# Nanobody replacements against a bacterial DNA polymerase beta domain protein region

Target, a bacterial DNA polymerase beta domain protein region: MTPSIESDPILRAFLERIASVRPLIKRIVLFGSRARGTHRSDSDYDVLLVVSRKDDALLDVLYDAVMDVLLEHGRLVSLKVFPEREFSRLQSLRSPFMEHVNREGVLIG

Starting nanobody, numbered sequentially along the chain: QVQLVESGGGLVQAGGSLRLSCAASGFTYELFVRYWYRQAPGKEREWVAAIRLSTGEARYADSVKGRFTISRDNAKNTVYLQMNSLKPEDTAVYYCNVLYRDSSGDQQTYWGQGTQVTVSA

A model of the two together, with the target as the first chain:
């Protein structure tokens, strides 16, 4: 994880707002242009979450955080939320999306 | 078929006002946040305003605070951007956007086609 990613105020705000459900989250990965360093200042934050299970209570907290960050900072955290079992399956299939995430993703939590 | 249709753009003199509308149709899911971006030629997109549909809580970019007001009419599935005290710097294509969660629990966003606002000196 690079220092600029660690200190990014949007990512810090998002991580802070999901703290209550952090024990249910196995992995938090930044990917896309912000992970590559090729982003524009207006680029979205592409974030992948691997979670124990994808239930409504967890999703409510996650998407409230997305909404709050959008309202407070004007930046979209674009979430992809996978249950651990589904993530493992997609990894084994080596889909173009998963290869992209594995190559350039940055673990942020 | 989902659609976001912006309207209300046009040409106005500096100091004038315009009211943009953004009607959403074809969405079968609850819409959570509606927001506006704008983009002038050769510039990056600039976030303008957002409103949480459940509460009416609104936020604005510093460049428009005190001049622009975002509001909602949930019965018509429509949001508005009242733009007062317009300046030539407000000239841009204005896009409305929606944030929602689909039936699989996945985050989705959708952009409208944009409406041109031109503010003459």
């Amino acid at each position: 994880m690079t220092p600029s990613i660690e200190s990014d105020p949007i990512l810090r705000a998002f991580l802070e707002r999901i703290a209550s459900v952090r024990p249910l989250i196995k992995r938090i990965v930044l990917f896309g242009s912000r992970a590559r360093g090729t982003h524009r200042s207006d680029s979205d934050y592409d974030v992948l979450l691997v979670v124990s299970r994808k239930d409504d209570a967890l999703l409510d907290v996650l998407y409230d955080a997305v909404m709050d960050v959008l309202l407070e900072h004007g930046r979209l955290v674009s979430l992809k939320v996978f249950p651990e079992r589904e993530f493992s399956r997609l990894q084994s299939l080596r889909s173009p999306f998963m290869e992209h995430v594995n190559r350039e993703g940055v673990l942020i939590g | 078929q989902v659609q976001l249709v912006e309207s209300g753009g046009g040409l106005v003199q500096a100091g004038g006002s315009l009211r943009l509308s953004c009607a959403a149709s074809g969405f079968t899911y609850e819409l959570f946040v509606r927001y506006w971006y704008r983009q002038a030629p050769g510039k990056e997109r600039e976030w303008v305003a957002a409103i949480r549909l459940s509460t009416g809580e609104a936020r604005y970019a510093d460049s428009v605070k005190g001049r622009f007001t975002i509001s909602r009419d949930n019965a018509k599935n429509t949001v508005y951007l009242q733009m007062n005290s317009l300046k030539p710097e407000d000239t841009a294509v204005y896009y409305c956007n929606v944030l929602y969660r689909d039936s699989s629990g996945d985050q989705q966003t959708y952009w409208g086609q944009g409406t041109q606002v031109t503010v003459s000196a």

All structures and binding outcomes here are computed, and none is measured.

## Val33→Ala and Thr109→Glu

Val33→Ala with Thr109→Glu is expected to leave the complex about as strong as the starting design's. In CDR1, Val33 touches the target's Met67 and Leu70, while the shorter Ala reaches only Met67. In CDR3, Glu109 lies more fully against target Leu76 than Thr does, but brings negative charge near target Asp44. Gains and losses may cancel, and the starting design remains the current lead.

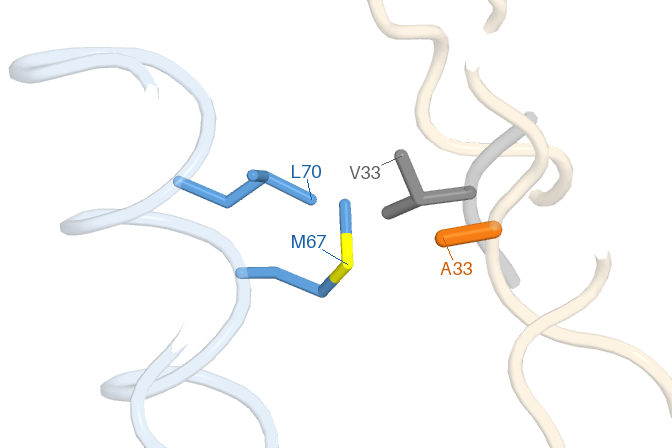
Val33→Ala beside target Met67 and Leu70, with the old side chain gray, the new one orange and target residues blue. Only one of the repeated predictions is pictured each time, with dashes for its possible hydrogen bonds; only those that persist from model to model count as bonds in the text.

## Val33→Ala and Thr109→Val

It seems from the prediction that Val33→Ala with Thr109→Val matters little for binding. Ala33 again gives up target Leu70. Val109 offers target Leu76 a nonpolar surface, and the binder's Leu99 also settles against that leucine, perhaps making up the loss. Neither replacement is kept.

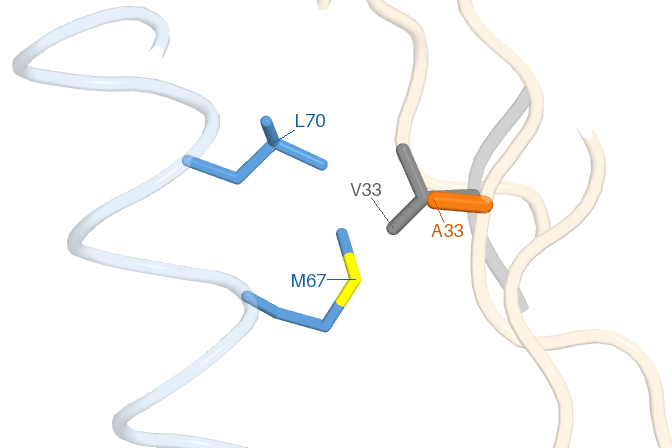
Val33→Ala with target Met67 and Leu70.

## Gln107→Glu

The computed read on Gln107→Glu is a probable loss in affinity. This CDR3 glutamine hydrogen-bonds to the backbone of target Val77 and Leu79, and its own backbone bonds to target Tyr63. Glu forms a salt bridge with target Lys54, but those hydrogen bonds disappear and the binder shifts. The likely reason is that an amide can both donate and accept hydrogen bonds, whereas a carboxylate only accepts. Gln107 stays.

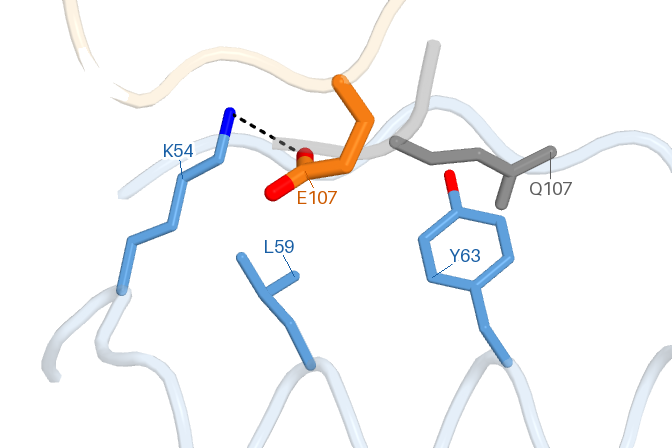
Gln107→Glu with target Lys54, Leu59 and Tyr63, the old binder overlaid on the new pose.

## Tyr29→His and Phe32→Leu

The binder with Tyr29→His and Phe32→Leu should, as modelled, bind more avidly than the current lead. Both sit in CDR1. Position 29 makes no lasting target contact with either side chain, and Leu32 rests on target Met67 just as Phe does. The binder's framework Glu44 adds contact with target Ser41. Leucine may fit the methionine better, but the pairing prevents assigning credit. This variant becomes the current lead.

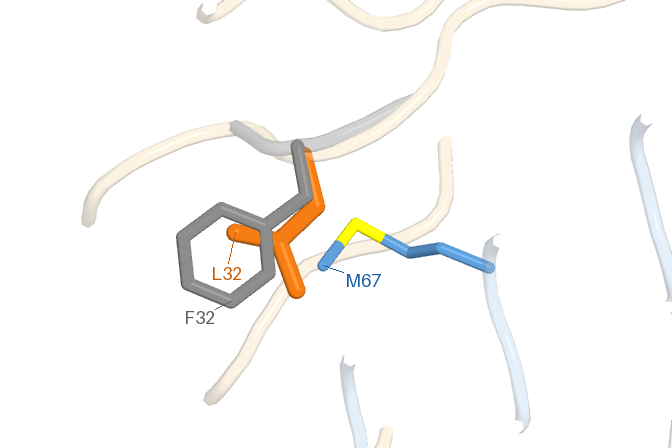
Phe32→Leu next to target Met67.

## Tyr35→Met and Arg59→Met

For Tyr35→Met with Arg59→Met, the predicted outcome is a large loss of affinity. Met35 in CDR1 still meets target Leu70, and Met59 in CDR2 still meets target Leu71. Farther off, framework Glu44 and Arg45 lose contacts with target Asp42. Giving up an aromatic ring or a positive charge could be responsible, and the variant does not separate the two. Both replacements are dropped.

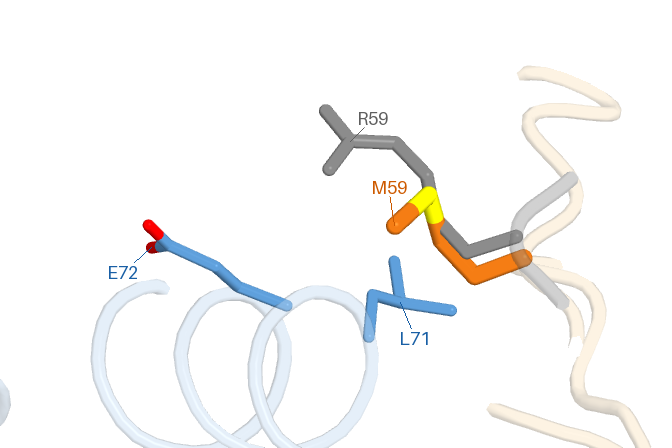
Arg59→Met with target Leu71 and Glu72.

## Ser104→Leu

Ser104→Leu moves predicted binding in neither direction. Serine and leucine at this CDR3 position both only graze target Lys54, so the added hydrophobic bulk apparently finds nothing to bury itself against. The current lead is unchanged.

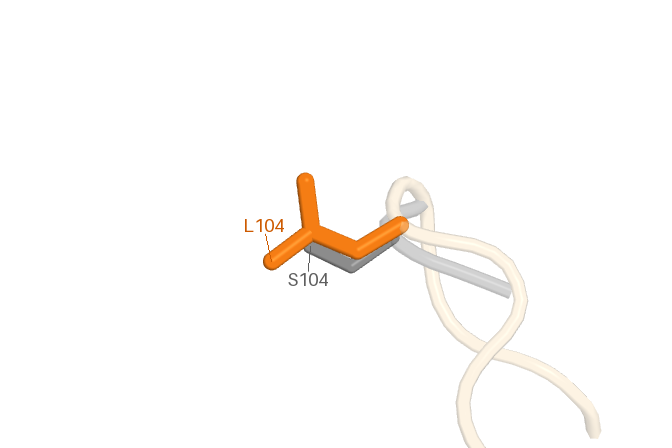
Ser104→Leu, with no target residue near enough to be drawn.

## Arg52→Lys and Arg101→Ser

Arg52→Lys with Arg101→Ser is expected to weaken the complex greatly. In CDR2, Arg52 forms salt bridges with target Asp64 and Asp68, and Lys retains only the one to Asp68. In CDR3, Arg101 pairs with target Asp60 and lies along target Leu59 and Tyr63, while Ser merely brushes Tyr63. Framework contacts with target Ser41 and Asp42 also thin out. This acidic helix seems to suit arginine's reach and broad charged group, though each replacement's share is unknown. Both arginines stay.

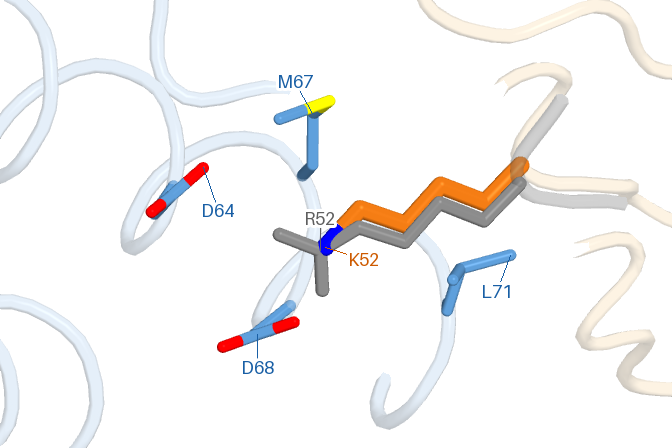
Arg52→Lys with target Asp64, Met67, Asp68 and Leu71.

## Leu31→Glu and Tyr35→Trp

Placed in the current lead, Leu31→Glu with Tyr35→Trp appears favorable to predicted binding. CDR1 position 31 has no persistent target contact before or after. Trp35 keeps tyrosine's contact with target Leu70, and target Leu71 trades the binder's Arg52 for Ala50 as a neighbor. The larger ring may cover the hydrophobic surface better, but Glu31 could also contribute indirectly. Both are carried forward in the new lead.

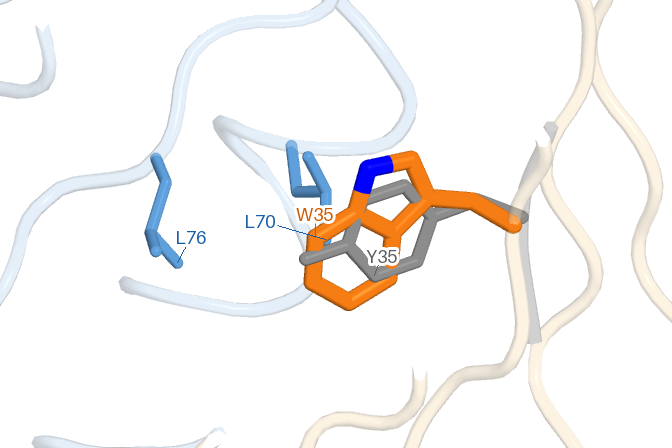
Tyr35→Trp with target Leu70 and Leu76.

## Leu32→Ile and Thr109→Ser

The modelling points to a probable large loss in affinity for Leu32→Ile with Thr109→Ser. Ile32 no longer holds target Met67, while Ser109 skims target Leu76 much as Thr does. The binder also loses the Arg52 salt bridge to target Asp64 and the Gln107 backbone bond to target Tyr63. Isoleucine branches closer to the backbone than leucine and may sit poorly here, although its effect is not isolated. The pair is discarded.

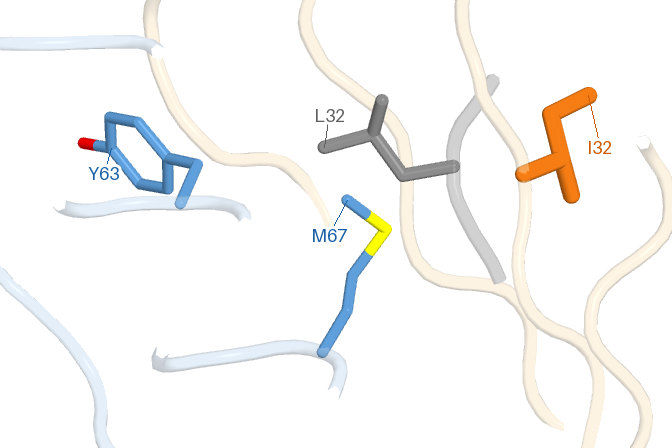
Leu32→Ile with target Tyr63 and Met67.

## Leu99→Met

With Leu99→Met, the binder is predicted to hold the target more avidly than the current lead does. In CDR3, Leu99 only brushes target Val66, Met67 and Leu76. Met settles against Val66, and the binder's Trp35 gains contact with target Leu76, although its Val33 lets go of target Leu71. A longer, flexible, unbranched chain probably fills this nonpolar space better. The variant becomes the current lead.

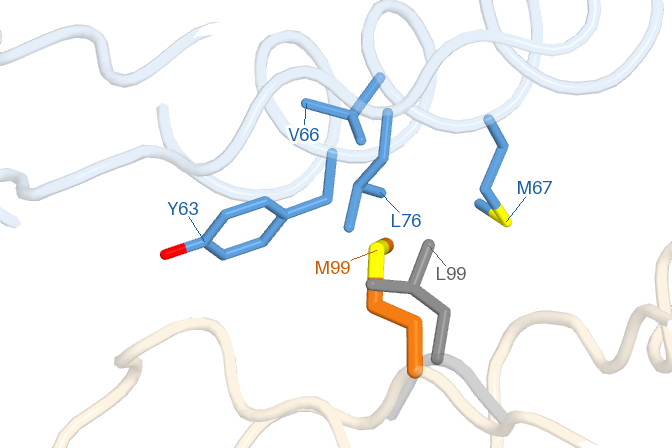
Leu99→Met among target Tyr63, Val66, Met67 and Leu76.

## Arg59→Lys

For Arg59→Lys, the predicted outcome is essentially no change in affinity. Lys preserves the contact with target Leu71 and adds a salt bridge to target Glu72. Either long, positive side chain seems to serve, and the new ion pair may gain little because it competes with water. Arg59 is retained.

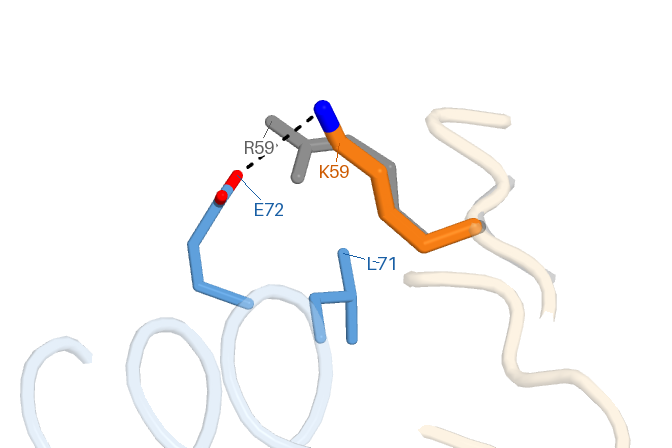
Arg59→Lys with target Leu71 and Glu72.

## Ala50→Trp

Ala50→Trp sends predicted binding sharply downward. In CDR2, Ala50 touches target Leu71, and Trp extends that to target Met67 and a hydrogen bond with target Asp68. However, the binder's Leu32, Val33 and Trp35 lose their respective contacts with target Met67, Leu70 and Leu76. The ring probably takes up too much room and pushes CDR1 off its hydrophobic patch. Ala50 stays.

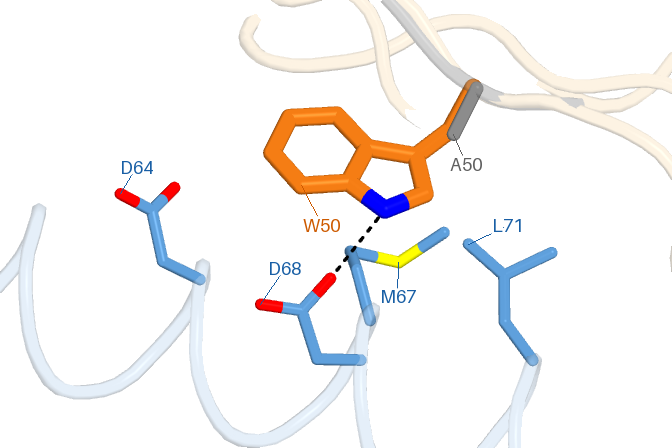
Ala50→Trp with target Asp64, Met67, Asp68 and Leu71, the old binder overlaid on the new pose.

## Leu32→Val and Arg59→Lys

Leu32→Val with Arg59→Lys is expected to weaken the complex. The shorter Val32 hardly reaches target Met67, while Lys59 again pairs with target Glu72. The binder's Ala50 and Glu57 come away from target Leu71, and its Glu31 approaches the like-charged target Asp64. Since Lys59 alone is about neutral in the same lead, Val32 is the likelier cause. Neither is kept.

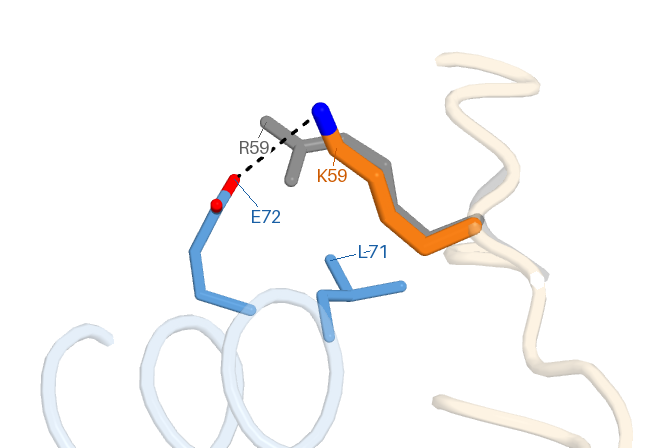
Arg59→Lys beside target Leu71 and Glu72.

## Leu32→Tyr

In the model, Leu32→Tyr seems unfavorable to binding. Despite its size, Tyr makes only glancing contact with target Met67. The binder's Ala50 and Glu57 leave target Leu71, and Glu57 ends up near the negative charge of target Glu72. This single replacement suggests that shape matters more than bulk at position 32, and Leu remains.

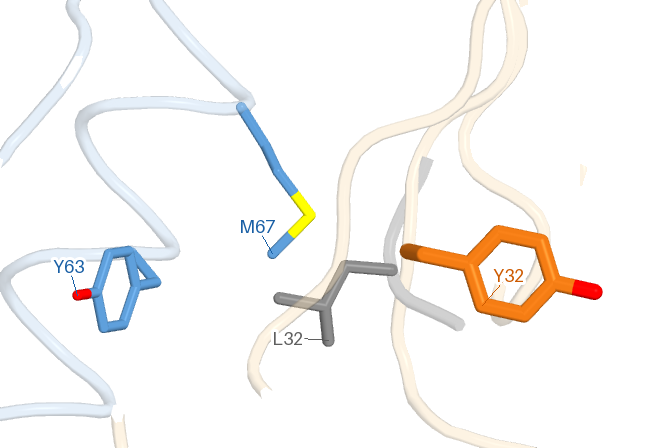
Leu32→Tyr with target Tyr63 and Met67.

## Leu32→Phe and Ser104→Asp

The computed read on Leu32→Phe with Ser104→Asp is a likely drop in affinity. Phe32 touches target Met67 in the starting design but finds no stable contact here, and the binder's Ala50 and Glu57 again lose target Leu71. Asp104 bonds to target Lys54 through its backbone, without a salt bridge. The resemblance to the Tyr32 variant points toward the ring, though Asp104 may share the cost. The current lead stands.

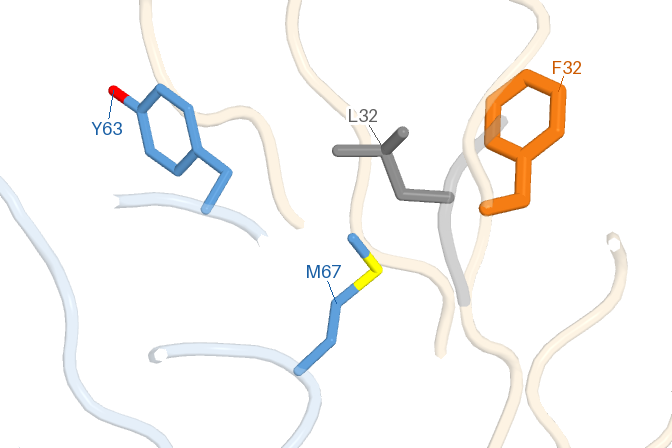
Leu32→Phe with target Tyr63 and Met67.

## Arg34→Met and Ser104→Arg

The binder with Arg34→Met and Ser104→Arg should, by prediction, bind less avidly than the current lead. CDR1 position 34 has no regular target contact in either form, and Arg104 makes a backbone hydrogen bond to target Lys54. Elsewhere, the binder's Leu32 loses target Met67, and its Glu31 and Glu57 approach target Asp64 and Asp68, respectively. The contacts at the replaced positions do not explain the loss, so the effect may be indirect. Both are dropped.

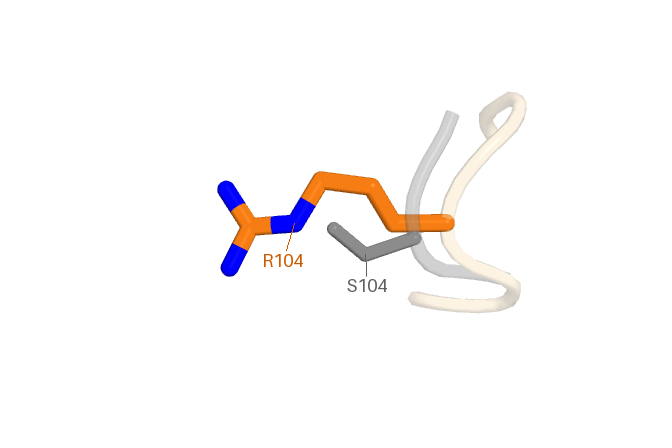
Ser104→Arg, with no target residue close enough to appear.

## Val33→Ala and Trp35→Tyr

For Val33→Ala with Trp35→Tyr, the predicted outcome is a loss of affinity. Ala33 gives up target Met67 and only grazes target Leu70, while Tyr35 keeps Leu70 but no longer reaches target Leu76. Shrinking both probably leaves the hydrophobic patch underfilled. Ala33 is tolerated in the earlier variants, which hints that losing Trp matters, but those have a different background. Val33 and Trp35 stay.

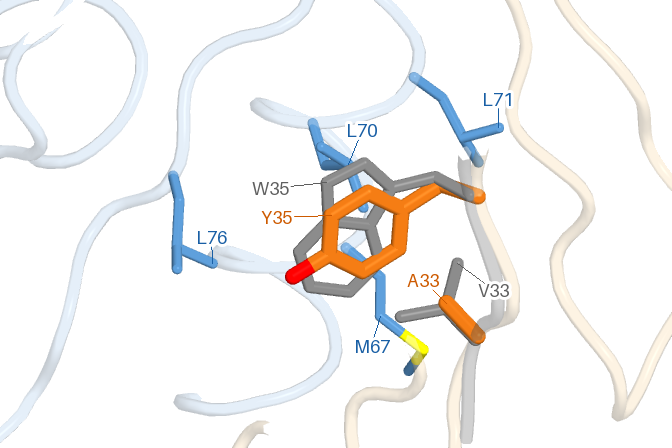
Trp35→Tyr and Val33→Ala with target Met67, Leu70, Leu71 and Leu76.

## Arg59→Leu

With Arg59→Leu, the direction of predicted binding is steeply downward. Leu still touches target Leu71 and also presses against target Glu72, putting a nonpolar group beside a carboxylate. The binder's Ala50 loses its contact with target Leu71. Lys is tolerated here, whereas Leu and the earlier variant containing Met59 fare badly, so positive charge appears to matter. Arg59 is kept.

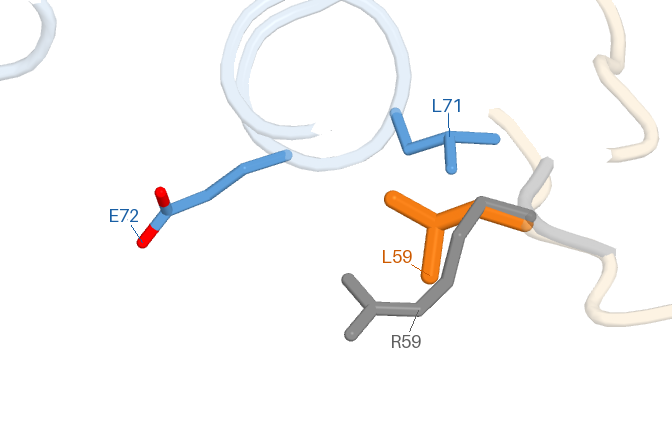
Arg59→Leu with target Leu71 and Glu72.

## Ser104→Gly

Ser104→Gly is expected to leave the strength of the complex about the same. Where Ser only skims target Lys54, Gly forms a backbone hydrogen bond to it. The Asp104 and Arg104 variants make this bond too, and none improves on the lead, so it seems to be worth little. Ser104 stays.

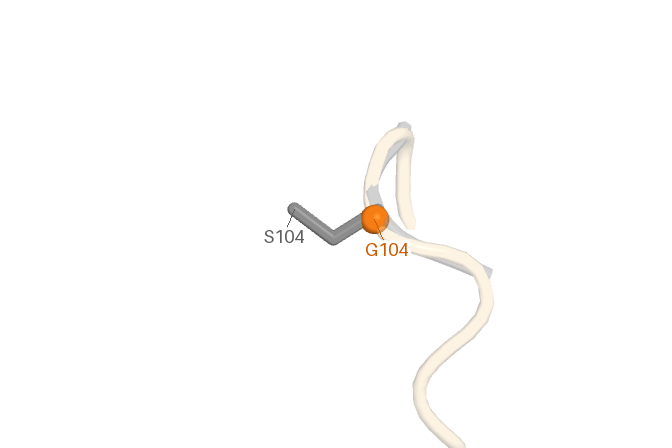
Ser104→Gly, with no target residue within drawing range.

## The resulting design and what the target wants

The best design overall carries Tyr29→His, Leu31→Glu, Phe32→Leu, Tyr35→Trp and Leu99→Met. It is predicted to bind far better than the starting nanobody, and its interface is modelled with confidence.

Its sequence: QVQLVESGGGLVQAGGSLRLSCAASGFTHEELVRWWYRQAPGKEREWVAAIRLSTGEARYADSVKGRFTISRDNAKNTVYLQMNSLKPEDTAVYYCNVMYRDSSGDQQTYWGQGTQVTVSA

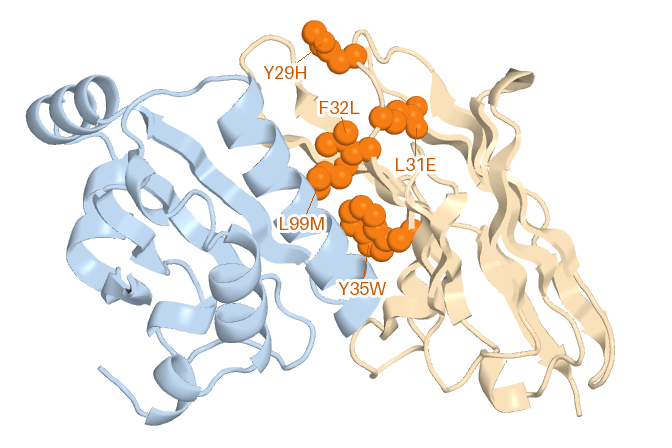
The whole complex, with the target pale blue, the binder pale orange and side chains that differ from the start as orange spheres.

The predictions favor closely fitted nonpolar side chains over the target's Val66, Met67, Leu70, Leu71 and Leu76. On the binder, these are Leu32, Val33, Trp35, a small Ala50 and a flexible Met99, the only gain traced to a single replacement. Every variant that replaces Leu32, whether with an aromatic or a β-branched residue, is predicted to bind more weakly.

Around that patch, the predictions favor positive charge facing the target's acids: binder Arg52 at Asp64 and Asp68, Arg101 at Asp60, and Arg or Lys at position 59 near Glu72. Binder Gln107 supplies a neutral amide for the backbone of the target's strand. Framework Glu44 and Arg45 hold the target loop around Asp42 and binder Asp106 pairs with target Lys54, though these are never varied.

The changes to avoid, as modelled, are bulk at binder position 50, a nonpolar residue at 59, an acid at 107, and shrinking 33 and 35 together. Positions 104 and 109 offer no evident gain, and a new salt bridge or hydrogen bond is a poor trade when it displaces contacts already in place.